# Minibinder swaps against a BrnT family toxin

Target, a BrnT family toxin: MRSLDDIPQEEWAFEWDEAKRISNRHKHGIDFDDVVLALAGPRLETQTIANGELRVLATCPESGRLITAVYTMRGNVCRIISARVARRNERREYHAHYHS

Starting binder: SEEEETQRFIVDLAAILAGLNPEEQERLMHKELRRHMRRKVRKHASPAAGGGRISLRTAKRLRDMKMRAEREIRERVRRLQQ

The two are predicted to dock like this:
């Protein structure tokens, strides 16, 4: 099982479904272009399985708020699946981890 | 060149913005800057099935360019309104 932490940051690459990027921005107000930069900063990750696929939920700061991005690794490339405002429990866990 | 294209964009947008009220200035600036930067993302990204692929290094460089362009646009508007 792989996540972004398995890869040096200088080798990080990202992809997504362009239609999903557009719909995610309209629905949640979060553009995947901005998610790329957020994932390079502080984040708290958990893993889950959806339809037999390992997915990573990453809670991280973006534009003055916490968001939760969902991604999966395709080889060494991070495929961004979705991004939304972090839920209350996710925010609480993030702040407990970073003592803020 | 890309630098000349960006400079022309900055100068042209600042001239338009200087004739607008502050609310419209902010709205139009962010709209046009986002559109300009999206074009650069497509230019520098590799095509892939279902969308483009972008490196973290390229994403950071484009963000830095956007921030610099925004600062320069605001400065030019300020000067034009003196």
């Amino acid at each position: 099982m792989r996540s972004l932490d398995d890869i040096p940051q200088e080798e990080w690459a990202f992809e997504w479904d362009e239609a999903k990027r557009i719909s995610n921005r309209h629905k949640h107000g979060i553009d995947f272009d901005d998610v790329v930069l957020a994932l390079a900063g502080p984040r708290l990750e958990t893993q889950t399985i959806a339809n037999g696929e390992l997915r990573v939920l990453a809670t991280c700061p973006e534009s003055g708020r916490l968001i939760t991005a969902v991604y999966t690794m395709r080889g060494n490339v991070c495929r961004i699946i979705s991004a939304r405002v972090a839920r209350r429990n996710e925010r609480r866990e993030y702040h407990a981890h970073y003592h803020s | 060149s890309e630098e000349e294209e960006t400079q022309r964009f900055i100068v042209d947008l600042a001239a338009i913005l200087a004739g607008l009220n502050p609310e419209e200035q902010e709205r139009l600036m962010h709209k046009e800057l986002r559109r300009h930067m999206r074009r650069k993302v497509r230019k520098h990204a590799s095509p892939a099935a279902g969308g483009g692929r972008i490196s973290l290094r390229t994403a950071k460089r484009l963000r830095d360019m956007k921030m610099r362009a925004e600062r320069e646009i605001r400065e030019r508007v300020r000067r034009l309104q003196q």

All structures and outcomes here were computed, and none was confirmed by experiment.

## Step 1: G51H+S55V

G51H+S55V was predicted to make the starting binder bind the target far better. Both swaps lay in the binder's strand. Gly51 had grazed target Trp16 and Glu18, whereas His51 found no steady partner, and Val55 only brushed target Trp12 and Ala13, as Ser55 had.

The binder shifted as a whole, however. Its His30 and Arg34 reached target Ser63, and Arg34 also settled against target Asp34. Binder Arg34 and Arg38 left the like charges of target Arg25 and Arg21, respectively, although Arg38 lost a salt bridge to target Glu18. The gain may have come from this repositioning. The variant became the template, the best design so far and the base for further swaps.

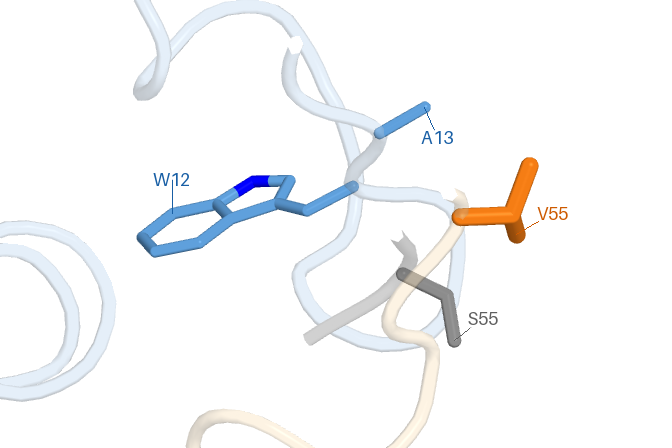
S55V beside target Trp12 and Ala13, with the old side chain in gray, the new one in orange and target residues in blue. These views use one predicted model apiece and draw its polar contacts as dashes; a bond that most other predictions lack is treated as absent in the text.

## Step 2: R34M+R57P

The R34M+R57P mutant was expected to bind far less avidly than the template. In binder helix 2, Arg34 had rested on target Asp34 and hydrogen-bonded to Ser63. In helix 3, Arg57 had bonded to the backbone of target Glu10. The mutant could not be placed reliably on the target and was dropped. Methionine lacks arginine's hydrogen-bond donors and proline can distort a helix, so either swap could have been responsible.

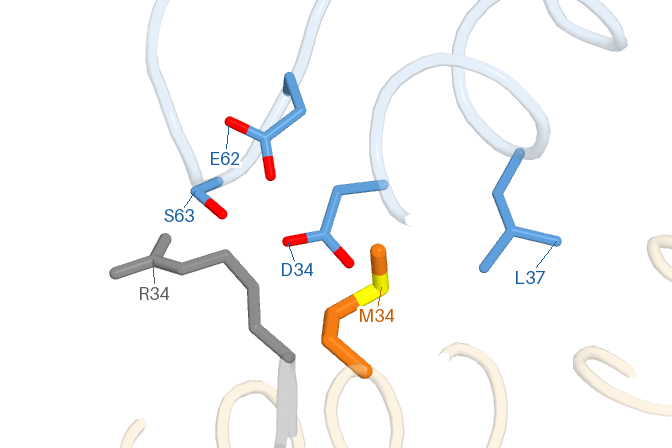
R34M with target Asp34, Leu37, Glu62 and Ser63.

## Step 3: V55S

The V55S variant showed poorer predicted binding than the template. Either side chain made only glancing contact with target Trp12 and Ala13, yet serine moved the binder back toward its starting contacts: its His30 and Arg34 lost target Ser63, and its Arg38 regained target Glu18. This reversal isolated a contribution from Val55, which was kept. Valine's branched side chain favors extended backbones and may have steadied the strand.

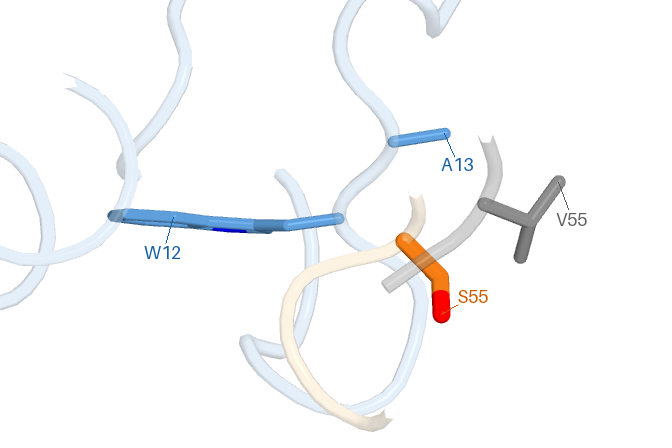
V55S next to target Trp12 and Ala13.

## Step 4: H30Y

Per the model, H30Y probably did not alter the template's affinity. His30, in binder helix 2, had leaned on target Ser63, and tyrosine extended that contact to Gly64 in the same loop. Covering more of these small loop residues apparently offered little, and His30 stayed.

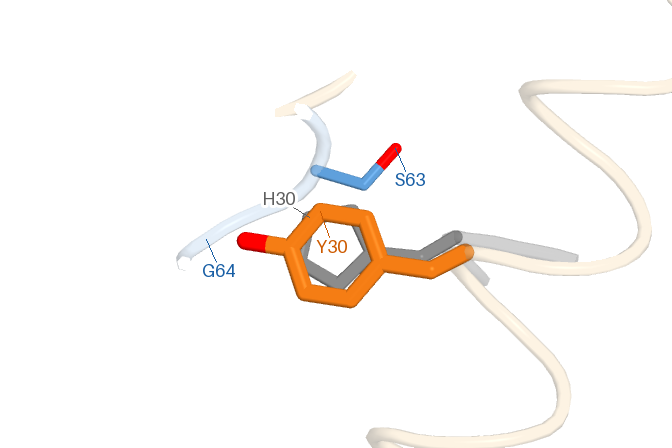
H30Y beside target Ser63 and Gly64.

## Step 5: K66H

Compared with the template, K66H produced about equivalent modelled binding. Lys66, in binder helix 3, had formed a salt bridge with target Glu62 and a hydrogen bond with Ser63, while the shorter histidine made no lasting contact. Those bonds may have been worth little, as is common where water competes for polar groups. The swap was not kept.

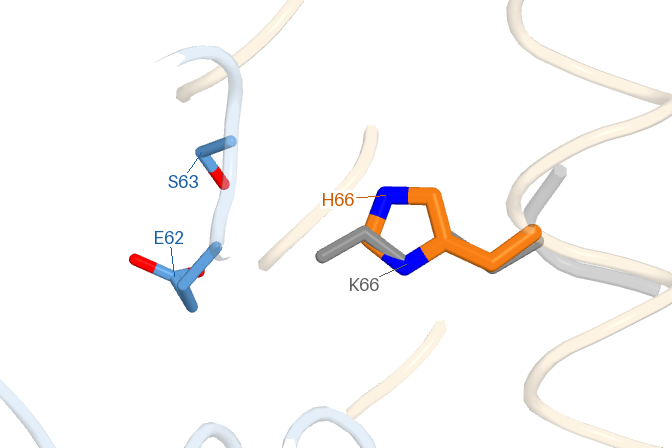
K66H near target Glu62 and Ser63.

## Step 6: R34T+R63S

R34T+R63S made the binder bind worse than the template in the prediction. Binder Thr34 kept the hydrogen bond to target Ser63 but no longer lay against Asp34. In binder helix 3, Arg63 had stretched over target Leu37, Ala40 and Gly41, of which serine reached only Ala40. Binder Ile54 also lost its packing against target Phe14. The shorter side chains plausibly covered too little surface, though their effects could not be separated. The template was retained.

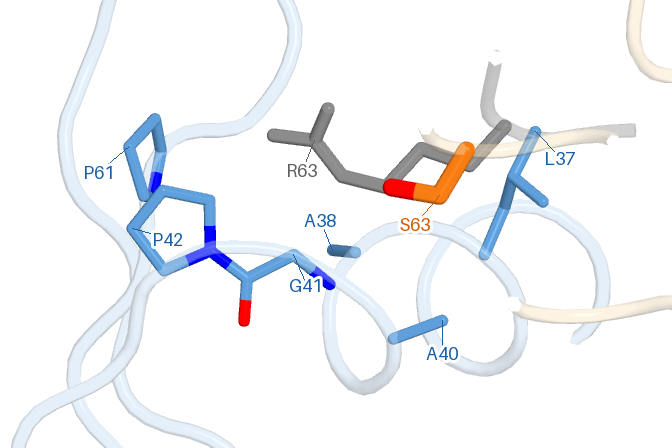
R63S with target Leu37, Ala40, Gly41 and nearby residues.

## Step 7: R38M

The R38M mutant was predicted to bind far less avidly than the template. Arg38, in binder helix 2, had lain against target Asp31 and Asp33 and formed a salt bridge with Asp34, despite the nearby positive charge of target Arg25. With methionine, no dependable binding arrangement emerged. A hydrophobic side chain probably suited this acidic cluster poorly, and Arg38 stayed.

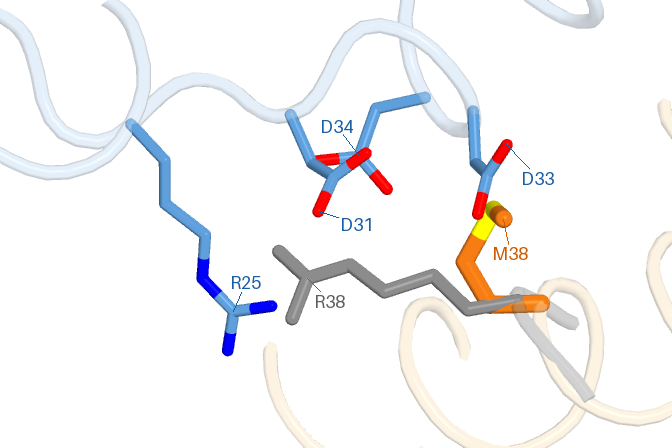
R38M laid onto the earlier design's pose, with target Arg25, Asp31, Asp33 and Asp34.

## Step 8: L56G

The L56G variant showed better computed binding than the template. Leu56, at the start of binder helix 3, had only skimmed target Trp12, Val36 and Leu37. Glycine instead made a backbone-to-backbone hydrogen bond with Trp12. Farther off, binder Arg42 gained a salt bridge to target Glu18 and contact with Arg21, while binder Leu62 eased away from target Leu37. Removing a little-used side chain may have let the backbones approach more closely. This variant became the template.

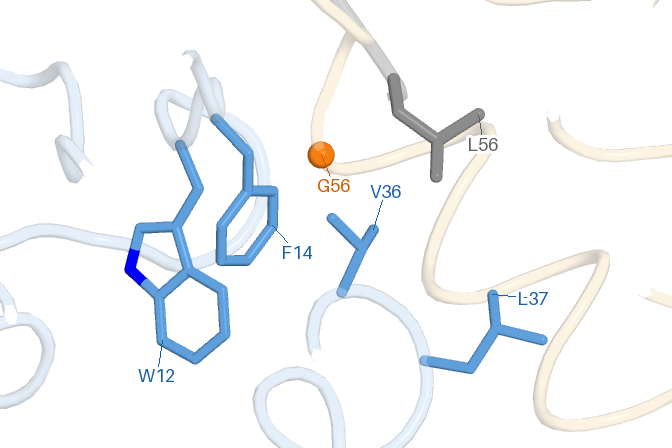
L56G among target Trp12, Phe14, Val36 and Leu37.

## Step 9: H30E+M37R

According to the model, H30E+M37R probably lowered affinity far below the template's. In binder helix 2, His30 had touched target Ser63 and Met37 had packed against target Leu37. The variant had no trustworthy placement and was discarded. Arginine may have spoiled a hydrophobic contact, or glutamate may have been repelled by target Glu62, but neither swap was tried alone.

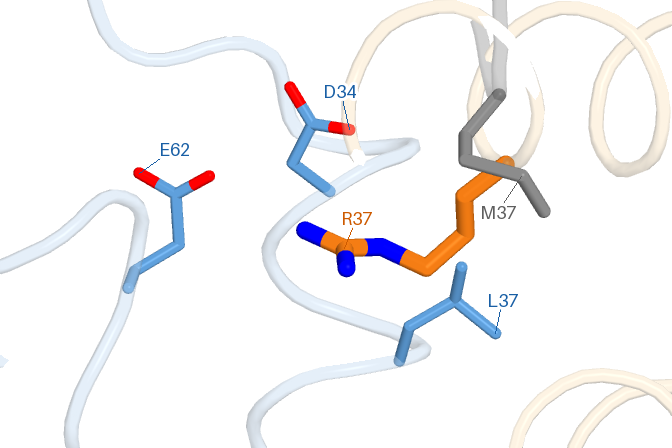
M37R with target Asp34, Leu37 and Glu62.

## Step 10: V41I+R63Y

Relative to the template, V41I+R63Y produced looser predicted binding. Ile41, in binder helix 2, kept valine's contacts with target Asp33 and Leu37 and added Val36. Binder Tyr63 lay over target Ala40, Gly41 and Pro42, but lacked arginine's packing and hydrogen bond at Leu37. Binder Arg38 also lost packing against target Asp33 and Asp34. Either the lost hold on Leu37 or extra bulk at position 41 could have explained the decline, and neither swap was kept.

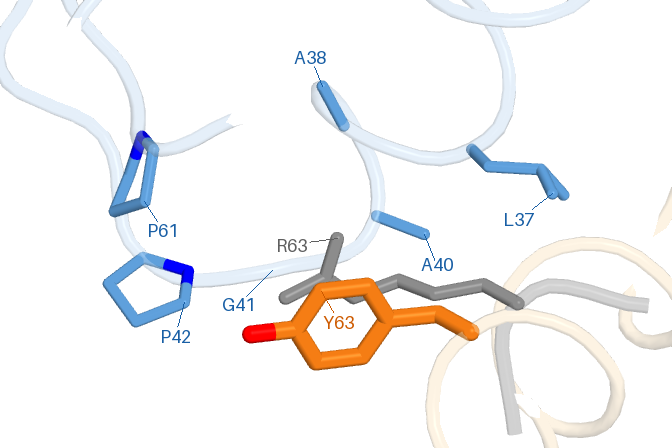
R63Y with target Leu37, Ala40, Gly41, Pro42 and their neighbors.

## Step 11: H51G+R63Y

H51G+R63Y was computed to make the binder bind worse than the template. In this template, binder His51 touched and hydrogen-bonded to target Glu15, whereas glycine merely grazed Trp16 and Glu18. Binder Tyr63 again missed the backbone of target Leu37, and the salt bridges from binder Arg34 to target Glu62 and from binder Arg42 to target Glu18 disappeared. A second decline involving Tyr63 cast suspicion on it without isolating it. The template stood.

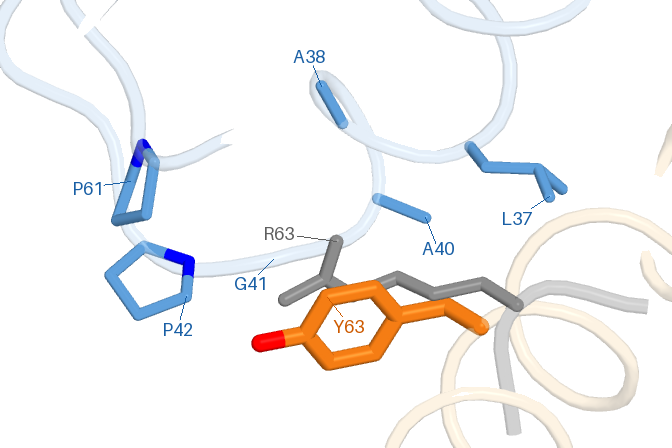
R63Y near target Leu37, Ala38, Ala40, Gly41, Pro42 and Pro61.

## Step 12: R38M

The R38M mutant, now carrying Gly56, was expected to bind far less avidly than the template. Binder Arg38 had lain across target Asp31, Asp33 and Asp34, pairing its charge with Asp34. Methionine again left the binder without a credible position and was rejected. The gain from Gly56 evidently could not offset this swap.

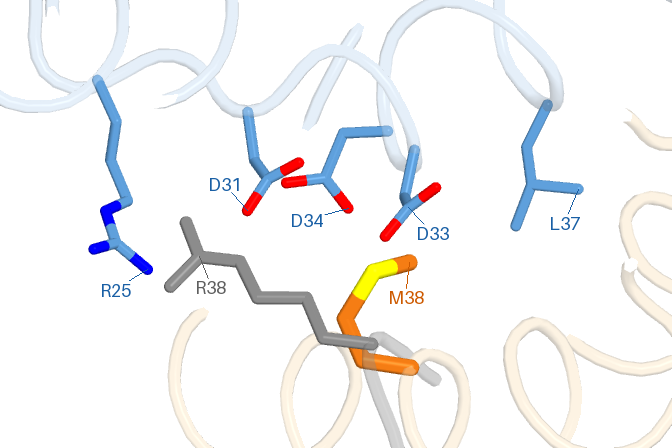
R38M with target Arg25, Asp31, Asp33, Asp34 and Leu37.

## Step 13: R34Y+G50H

The R34Y+G50H variant showed far poorer modelled binding than the template. Binder Arg34 had formed a salt bridge with target Glu62 and a hydrogen bond with Ser63. Gly50, in the loop before the binder's strand, had bonded backbone to backbone with target Glu18. No reliable complex was predicted, and the pair was dropped. A rigid ring may have fitted badly at position 34, or the loop may have needed glycine's flexibility.

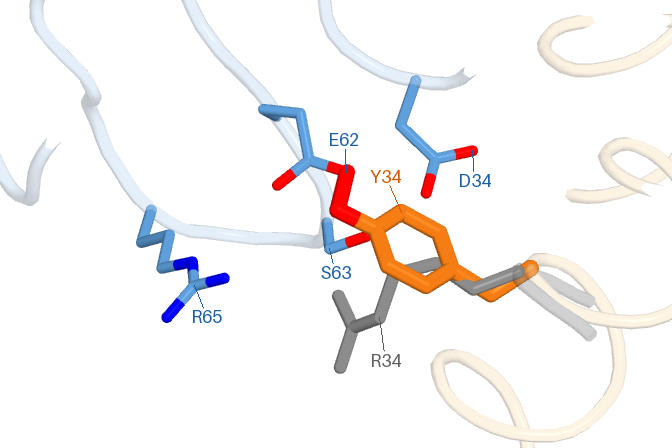
R34Y among target Asp34, Glu62, Ser63 and Arg65.

## Step 14: R38E+R42L

Per the model, R38E+R42L probably cut affinity sharply from the template's level. Binder Glu38 placed a negative charge beside target Asp31 and Asp34, where arginine had supplied a positive one. One helical turn along, binder Arg42 had formed salt bridges with target Glu18 and Asp33, while leucine scarcely reached Asp33. Repulsion and lost charge pairing were both likely contributors, and the template kept both arginines.

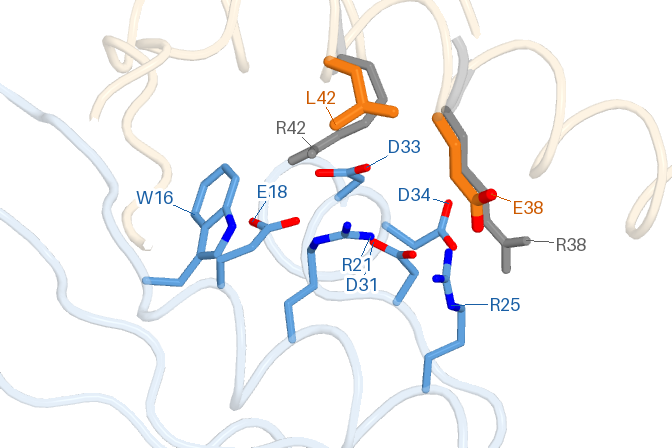
R38E+R42L with target Trp16, Glu18, Arg21, Arg25, Asp31, Asp33 and Asp34.

## Step 15: L62Y

Set against the template, L62Y produced looser computed binding. Leu62, in binder helix 3, had hardly reached target Leu37, and tyrosine packed against it. However, binder Met37 lost its own contact with that leucine, and binder Arg42 traded its salt bridge to target Glu18 for one to Asp31. The larger ring may have nudged helix 2 aside. Leu62 was retained.

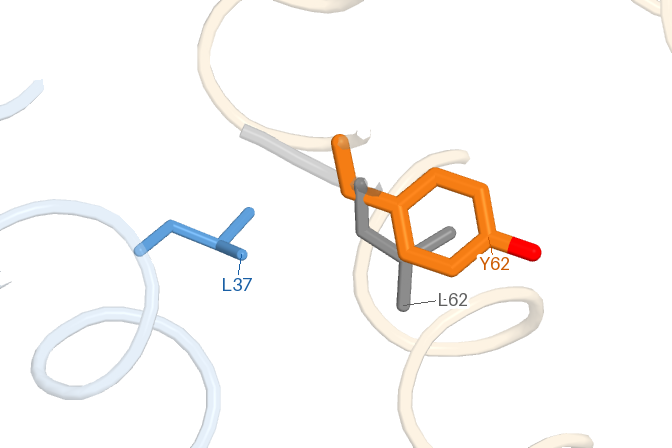
L62Y beside target Leu37.

## Step 16: R34N+G52F

R34N+G52F left predicted binding much the same as the template's. Binder Asn34 gave up arginine's salt bridge but hydrogen-bonded to target Asp34, Glu62 and Ser63, without bringing a positive charge near target Arg65. In the binder's strand, Phe52 preserved glycine's backbone bond to target Trp16 and added packing against Trp16 and Glu18. A neutral polar residue may have sufficed at position 34, or Phe52 may have masked a loss. The pair was not carried forward.

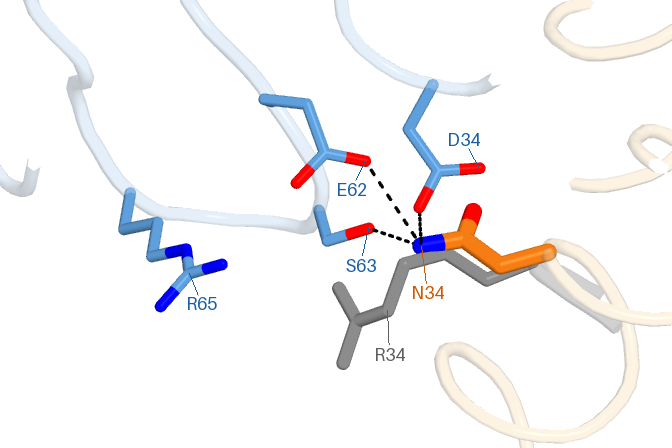
R34N with target Asp34, Glu62, Ser63 and Arg65.

## Step 17: V55M+K66L

The V55M+K66L mutant was expected to bind about as avidly as the template. Binder Met55, like valine, only brushed the target around Trp12. Binder Leu66 lost lysine's bonds to target Glu62 and Ser63 and just grazed Leu37, again suggesting that those bonds were dispensable. Methionine's apparent acceptability hinted that position 55 benefited from nonpolar character more than from branching, though its contacts did not explain why. The template was unchanged.

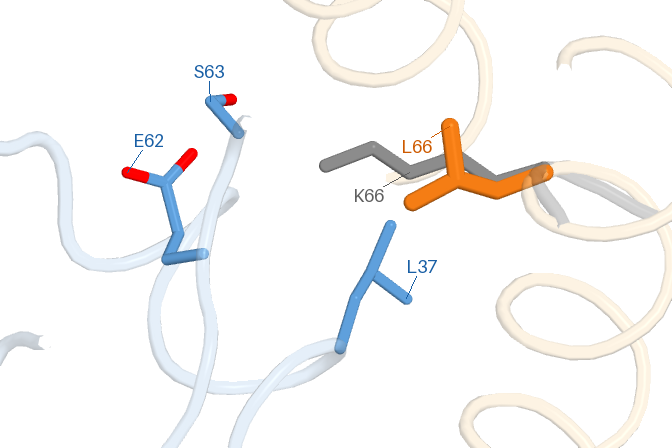
K66L near target Leu37, Glu62 and Ser63.

## Step 18: R38A

The R38A variant showed poorer predicted binding than the template. Binder Ala38 retained only a faint touch on target Asp33, losing arginine's contact with Asp31 and salt bridge to Asp34, so it was not adopted. The decline was milder than with methionine, so lost charge could not be the whole explanation. Alanine may have left room for water around the aspartates, where methionine introduced nonpolar bulk.

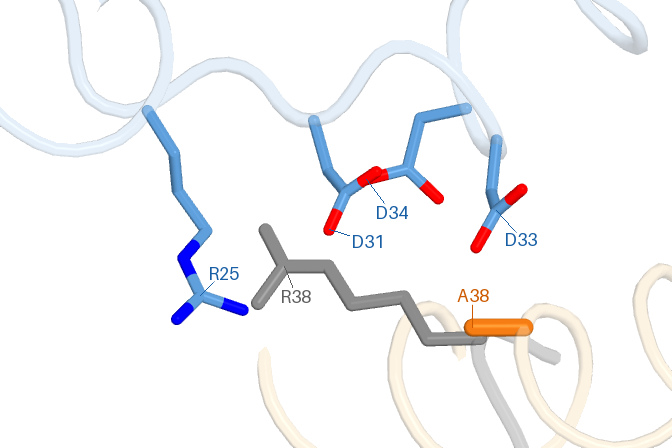
R38A with target Arg25, Asp31, Asp33 and Asp34.

## G51H+S55V+L56G and what the target wants

The best design carried G51H+S55V+L56G. It had a confidently modelled interface and was predicted to bind far better than the starting binder.

Final binder: SEEEETQRFIVDLAAILAGLNPEEQERLMHKELRRHMRRKVRKHASPAAGHGRIVGRTAKRLRDMKMRAEREIRERVRRLQQ

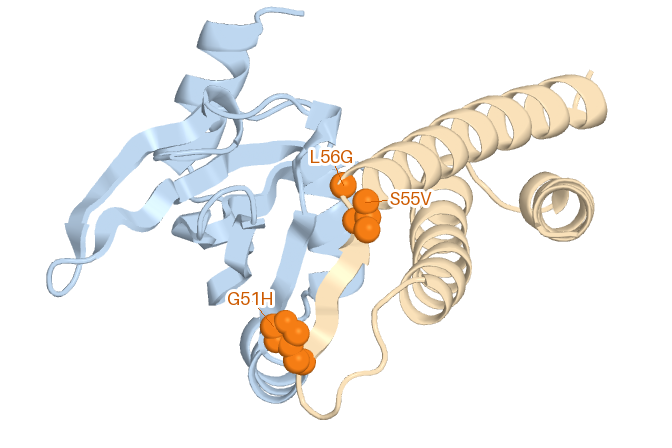
The whole final complex, with the target in pale blue, the binder in pale orange and the side chains that differ from the start as orange spheres.

The predictions favored positive side chains on binder helix 2 facing the target's acidic patch. The clearest case was Arg38 against target Asp31, Asp33 and Asp34. Binder Arg42 bridged target Glu18 and Asp33, but was changed only alongside Arg38. Binder position 34 appeared to suit a polar side chain able to bond to target Ser63 while touching Asp34. Around target Leu37, the favored arrangement was the binder's nonpolar Met37 and Val41, with Arg63 reaching the leucine's backbone, although this evidence came from paired swaps.

The predictions also favored backbone pairing of binder Gly50, Gly52, Ile54 and Gly56 with target Glu18, Trp16, Phe14 and Trp12, while binder His51 and Arg53 engaged target Glu15. Glycine did better than leucine at binder position 56, and a nonpolar residue did better than serine at 55. Positions 30 and 66 tolerated tyrosine and histidine, respectively, without benefit.

The predictions argued against nonpolar or acidic residues at binder position 38 and a bulky ring at 62. Less certainly, they disfavored replacing Arg63, putting a charge at 37, or placing methionine or tyrosine at 34.